# Tuning an antibody Fv against a BAG5 domain

The target is a BAG domain from bovine BAG family molecular chaperone regulator 5. The site is mostly helical, with an adjoining loop and the chain's C-terminal end.

Target sequence: SILKIEKVLKRMREIKTELLQAQNPPELYLSAKTELQGLIGQLDEVSLEKNPCIREARRRAVIEVQTLITYIDLKE

Starting Fv: VH: QVQLVQSGAEVKKPGASVKVSCKASGYTFLDYFINWVRQAPRQGLEWMGMINVGRGRTRYAQKFKDRVTMTRDTSTSTVYMELSSLRSEDTAVYYCAREGDFSIVPLILVYWGQGTLVTVSS VL: DIVMTQTPLSLSVTPGQPASISCRSSESLLNKYGQNLLYWYLHKPGQPPQLLIYLADLRVSGVPDRFSGSGSGTDFTLKISRVEAEDVGVYYCMQLQGKLITFGGGTKVEIK

All structures and binding outcomes here come from computation, not measurement. H: and L: mark the antibody's heavy and light chains, and unprefixed residues belong to the target. Numbering is sequential along each chain.

## Candidate 1: CDR-H1

With H:F33W, the Fv is predicted to bind more tightly and becomes the incumbent, the design that later changes build on. Both rings lie against Lys75, but the broader indole probably covers more of the lysine's hydrocarbon stem. L:Lys99 also picks up contact with Leu74 and a hydrogen bond to the Glu76 backbone.

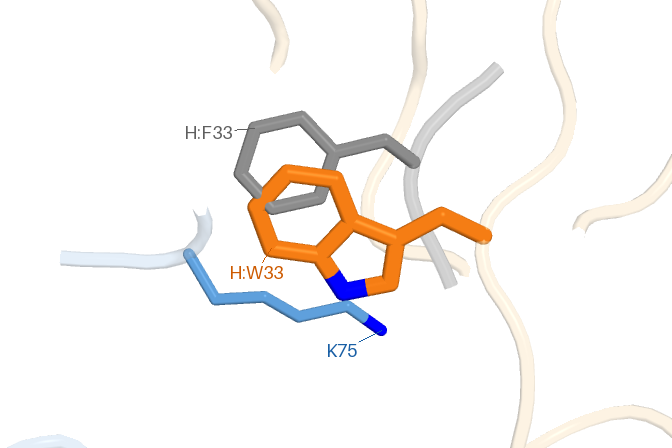
H:F33W beside Lys75, with the old side chain gray, the new one orange and the target blue. Throughout, dashed lines are the polar contacts of just the one model drawn; the description keeps to bonds found in a majority of the models.

## Candidate 2: CDR-H2

H:R59V underperforms in silico, so the arginine stays. H:Arg59 hydrogen-bonds to the backbone of Leu74, Lys75 and Glu76, which valine's side chain cannot do. The variant has no reliably modelled binding position, suggesting that this hold on the C-terminus helps anchor the Fv.

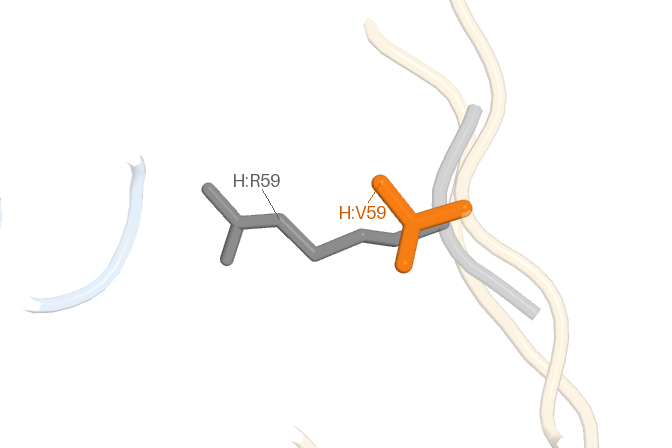
H:R59V, with the old binder superimposed on the new pose.

## Candidate 3: CDR-H3, L1 and L3

Combining H:F102D, L:Q35L and L:L96V outperforms the incumbent in silico, and all three are kept. H:Phe102 rests against Lys16, Leu20 and Tyr71, whereas the aspartate bonds to Lys16 through its own backbone. Its negative charge may also suit that lysine.

L:Leu35 gives up glutamine's hydrogen bonds to Thr67 and Thr70 but stays against Gln66, and L:Val96 still meets Leu74. Elsewhere, H:Arg55 gains bonds to the Ala22 and Gln23 backbone. These mixed contacts single out no cause for the gain.

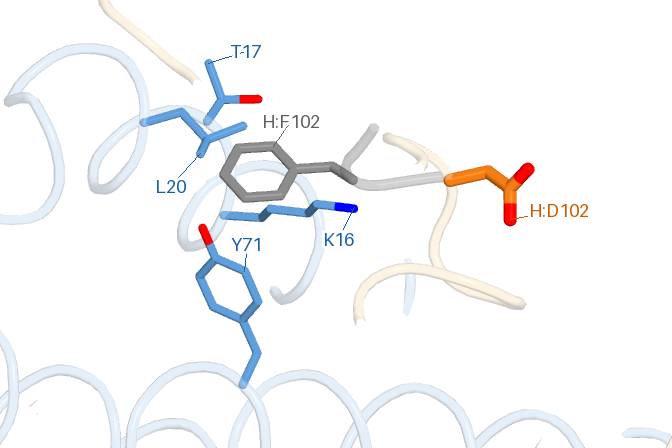
H:F102D with Lys16, Thr17, Leu20 and Tyr71.

## Candidate 4: CDR-H2

H:G54N leaves predicted binding about the same and is not adopted. Glycine only grazes Gln23, while asparagine hydrogen-bonds to its backbone. Nearby losses may offset that bond: H:Leu30 leaves Gln23, and H:Arg55 trades Ala22 and Pro25 for Asn24.

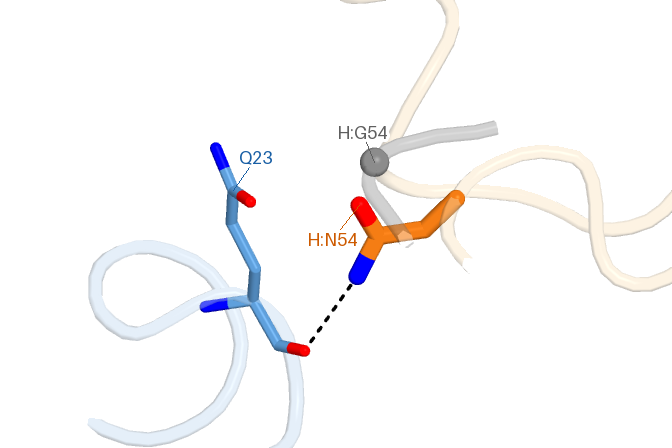
H:G54N next to Gln23.

## Candidate 5: CDR-H1 and H3

The candidate carrying H:W33F, H:D102T and H:L107I is predicted to bind far more weakly and is discarded. H:Thr102 adds packing against Leu20 and Tyr71, but H:Ile107 loses leucine's contacts with Tyr71 and Leu74, and the Fv shifts on the target.

Isoleucine branches closer to the backbone than leucine and may fit poorly here. The set also undoes the favorable tryptophan at Lys75, so the blame cannot be pinned on one change.

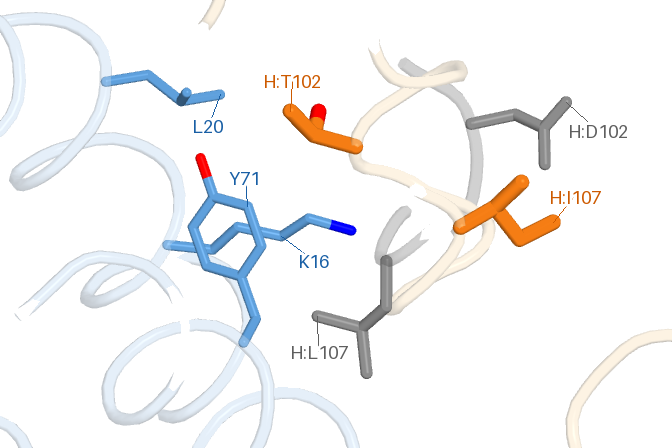
H:D102T and H:L107I with Lys16, Leu20 and Tyr71, the old binder overlaid on the new pose.

## Candidate 6: CDR-H1 and H3

Together, H:D31Y and H:P106L slightly outperform the incumbent in silico and carry forward. Tyrosine keeps aspartate's contact with Leu20 and extends to Gln21. Where proline sits against Thr67, leucine reaches Lys16 and Tyr71. Both larger side chains plausibly bury more surface, although H:Asp102 now lies near the similarly charged Glu64, which may limit the benefit.

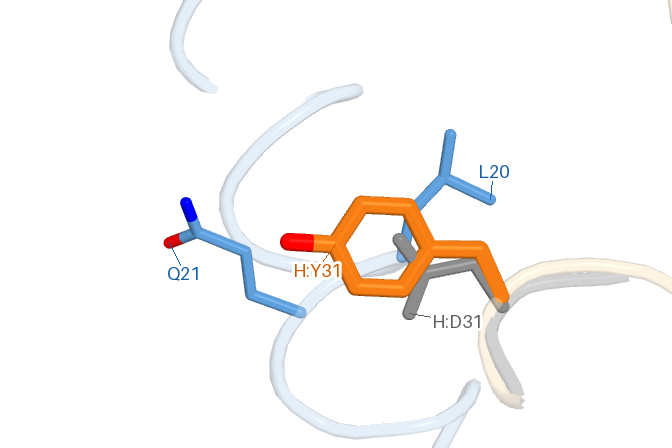
H:D31Y alongside Leu20 and Gln21.

## Candidate 7: CDR-H1, H2 and L3

H:L30S, H:G54L and L:V96I come out about level in silico, so the incumbent stands. H:Ser30 replaces packing against Gln23 with a hydrogen bond from its own backbone, H:Leu54 settles against that glutamine, and L:Ile96 meets Leu74 more fully. Meanwhile H:Arg55 loses Gln23 and Pro25, and H:Glu99 loses a bond to Tyr71, so the gains and losses may cancel.

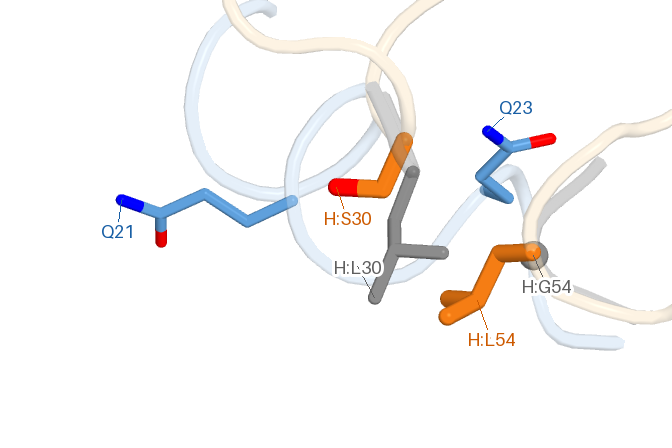
H:L30S and H:G54L near Gln21 and Gln23.

## Candidate 8: CDR-H2 and H3

With H:G54N, H:S103V and H:I104L, the Fv is predicted to bind slightly more tightly and takes over as incumbent. H:Ser103 touches Met12 and hydrogen-bonds to Glu64. Valine drops that bond but nestles among Met12, Lys16, Thr67 and Leu68, bridging two helices.

H:Leu104 lies against Glu64 as isoleucine does, and H:Asn54 again bonds to the Gln23 backbone. Since H:G54N alone is neutral on an earlier incumbent, valine's packing is a plausible explanation, though it is not tested separately.

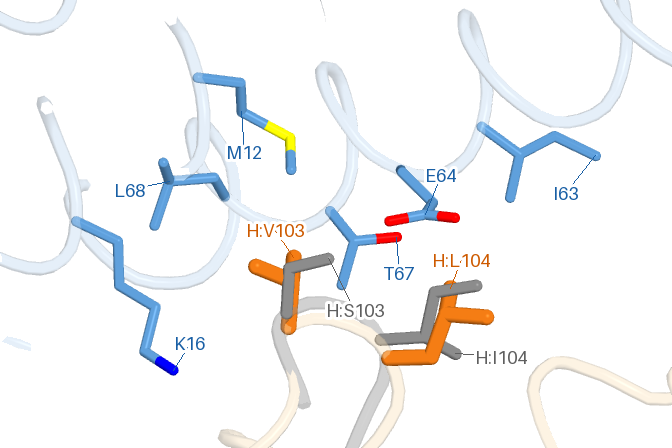
H:S103V and H:I104L among Met12, Lys16, Ile63, Glu64, Thr67 and Leu68.

## Candidate 9: CDR-H2 and L2

Pairing H:R55Y with L:L58F makes little difference to predicted binding, and neither is kept. Tyrosine exchanges arginine's contact with Pro26 for a bond to the Gln23 backbone. Phenylalanine spreads beyond Ile63 to Arg59 and Arg60, while H:Leu107 moves from Leu74 to Thr67. The wider footprint brings no clear net benefit.

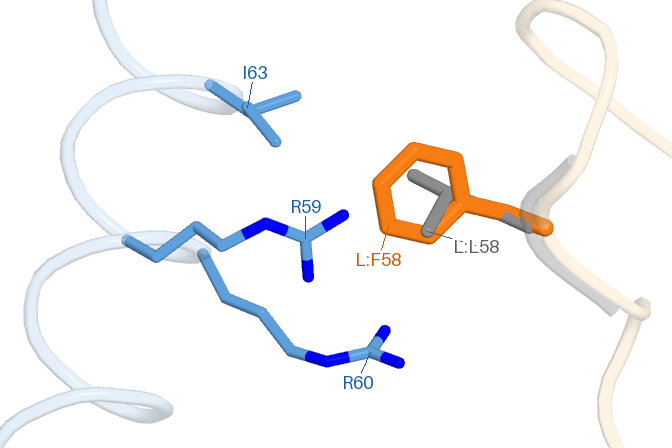
L:L58F with Arg59, Arg60 and Ile63 of the target.

## Candidate 10: CDR-H2

On its own, H:R55Y roughly ties with the incumbent in silico and is set aside. The Pro26 contact again disappears, and this time tyrosine leans on Gln23 and bonds to the Ala22 backbone. This target loop seems to accept either side chain.

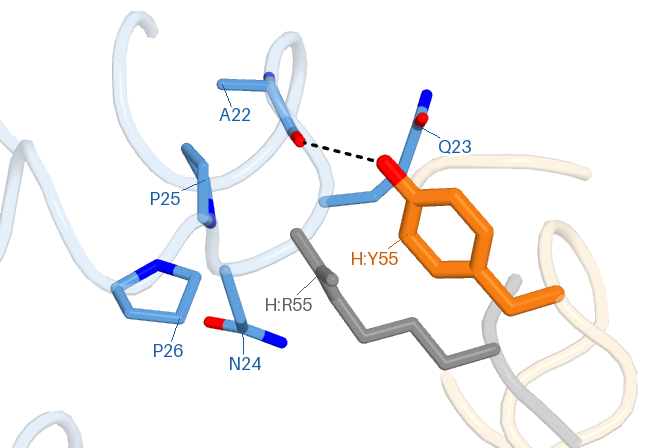
H:R55Y beside the target stretch from Ala22 to Pro26.

## Candidate 11: CDR-H3, L2 and L3

The set H:V110A, L:L58F and L:Q97V is predicted to bind more weakly and is dropped. L:Phe58 again reaches Arg59, Arg60 and Ile63. Neither H:Val110 nor its replacement contacts the target consistently, and L:Val97 merely brushes Leu74, where glutamine has no lasting contact.

Elsewhere, H:Tyr32, H:Asn54 and H:Leu107 lose packing against Leu20, Gln23 and Leu74, respectively. Since the phenylalanine is tolerated in candidate 9, the other changes may be disturbing the support beneath the binding loops.

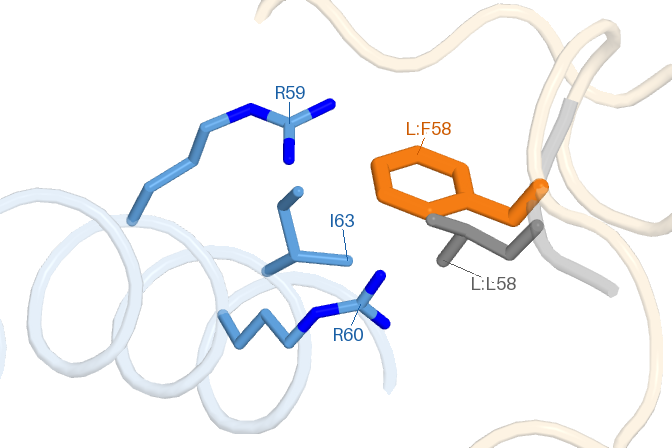
L:L58F near the target's Arg59, Arg60 and Ile63.

## Candidate 12: CDR-H1 and L2

H:Y31F, H:W33Q and L:L55M together underperform in silico, leaving the incumbent in place. H:Phe31 preserves contact with Leu20 and Gln21. L:Met55 meets Thr67 more fully than leucine does, while L:Leu35 loses that residue. H:Gln33 still touches Lys75 and even adds a hydrogen bond, but this may be a poor substitute for the indole's broad face. That reading fits candidate 1, although the change is not isolated here.

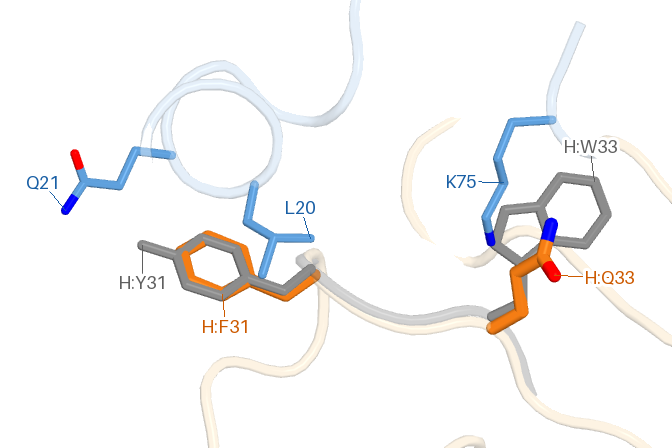
H:Y31F and H:W33Q with Leu20, Gln21 and Lys75.

## Candidate 13: CDR-H2, H3 and L1

After H:R55N, H:D102E and L:Y33T, predicted binding is essentially unchanged, and the incumbent remains. H:Asn55 lets go of Pro26, and either acid at H:102 only skims Lys16. L:Thr33 retains the Gln66 interactions but lacks tyrosine's packing against Ile69 and its bond to Asp73. The contacts do not explain why these losses cost so little.

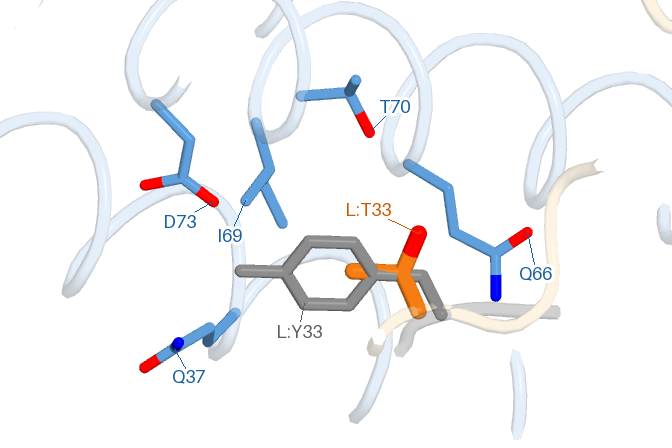
L:Y33T with Gln66, Ile69, Thr70 and Asp73.

## Candidate 14: CDR-H2 and H3

H:N54Q plus H:L106F performs on a par with the incumbent in silico and is not retained. The longer glutamine bonds to the backbone of Ala22 as well as Gln23 and touches Pro25. Phenylalanine adds Leu68 to leucine's contacts with Lys16 and Tyr71. However, H:Leu30, H:Tyr32 and H:Val103 lose Gln23, Leu20 and Met12, respectively, so the extra bulk may simply redistribute the packing.

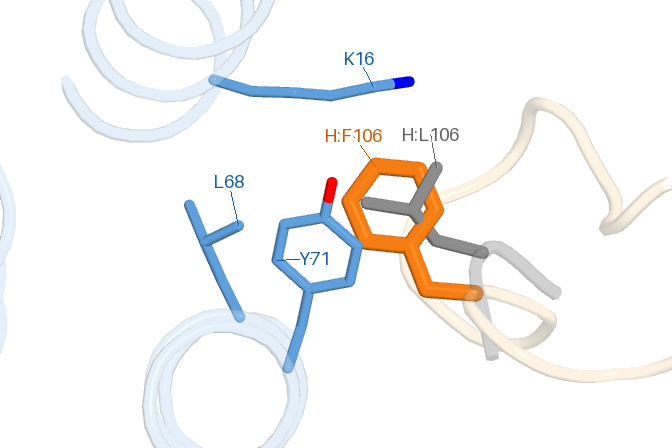
H:L106F among Lys16, Leu68 and Tyr71.

## What this target wants from a binder

Candidate 8 is the best design overall and is predicted to bind far more tightly than the start, with a confidently modelled interface. It carries H:D31Y, H:F33W, H:G54N, H:F102D, H:S103V, H:I104L, H:P106L, L:Q35L and L:L96V.

Final Fv: VH: QVQLVQSGAEVKKPGASVKVSCKASGYTFLYYWINWVRQAPRQGLEWMGMINVNRGRTRYAQKFKDRVTMTRDTSTSTVYMELSSLRSEDTAVYYCAREGDDVLVLLILVYWGQGTLVTVSS VL: DIVMTQTPLSLSVTPGQPASISCRSSESLLNKYGLNLLYWYLHKPGQPPQLLIYLADLRVSGVPDRFSGSGSGTDFTLKISRVEAEDVGVYYCMQVQGKLITFGGGTKVEIK

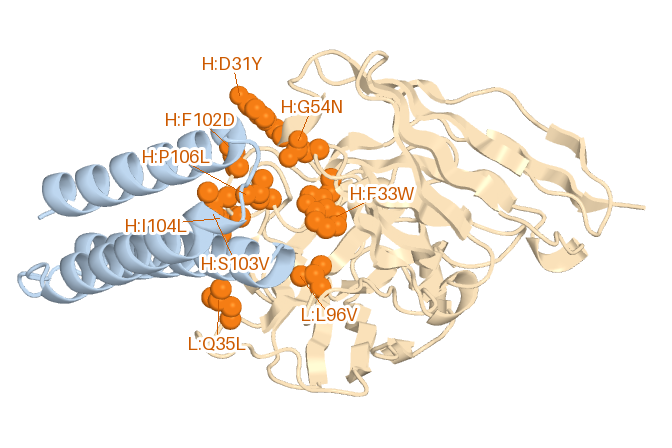
The final complex, with the target pale blue, the binder pale orange and side chains that differ from the start as orange spheres.

The predictions most clearly favor a firm hold on the target's C-terminus: a large aromatic at H:33 against Lys75, and arginine at H:59 to bond with the neighboring backbone. Single changes support both. H:Glu99 adds a salt bridge to Lys75, though it is never varied.

Across the helices, the predictions favor aliphatic CDR-H3 side chains, with H:Val103 between Met12 and Leu68, H:Leu106 against Lys16 and Tyr71, and H:Leu107 against Tyr71 and Leu74. Around them, H:Tyr31 covers Leu20 and Gln21, and L:Leu35 covers Ile63, Gln66 and Thr67. These preferences rest on combined changes and are less certain. H:54 and H:55, facing the Gln23 loop, appear tolerant of several side chains.

The models argue against replacing H:Arg59 with a short nonpolar residue or shrinking H:Trp33. More tentatively, they discourage isoleucine at H:107 and changing H:Val110 and L:Gln97 together. Extra bulk or hydrogen bonds at the rim often bring no predicted gain, so judge each new contact alongside what its neighbors lose.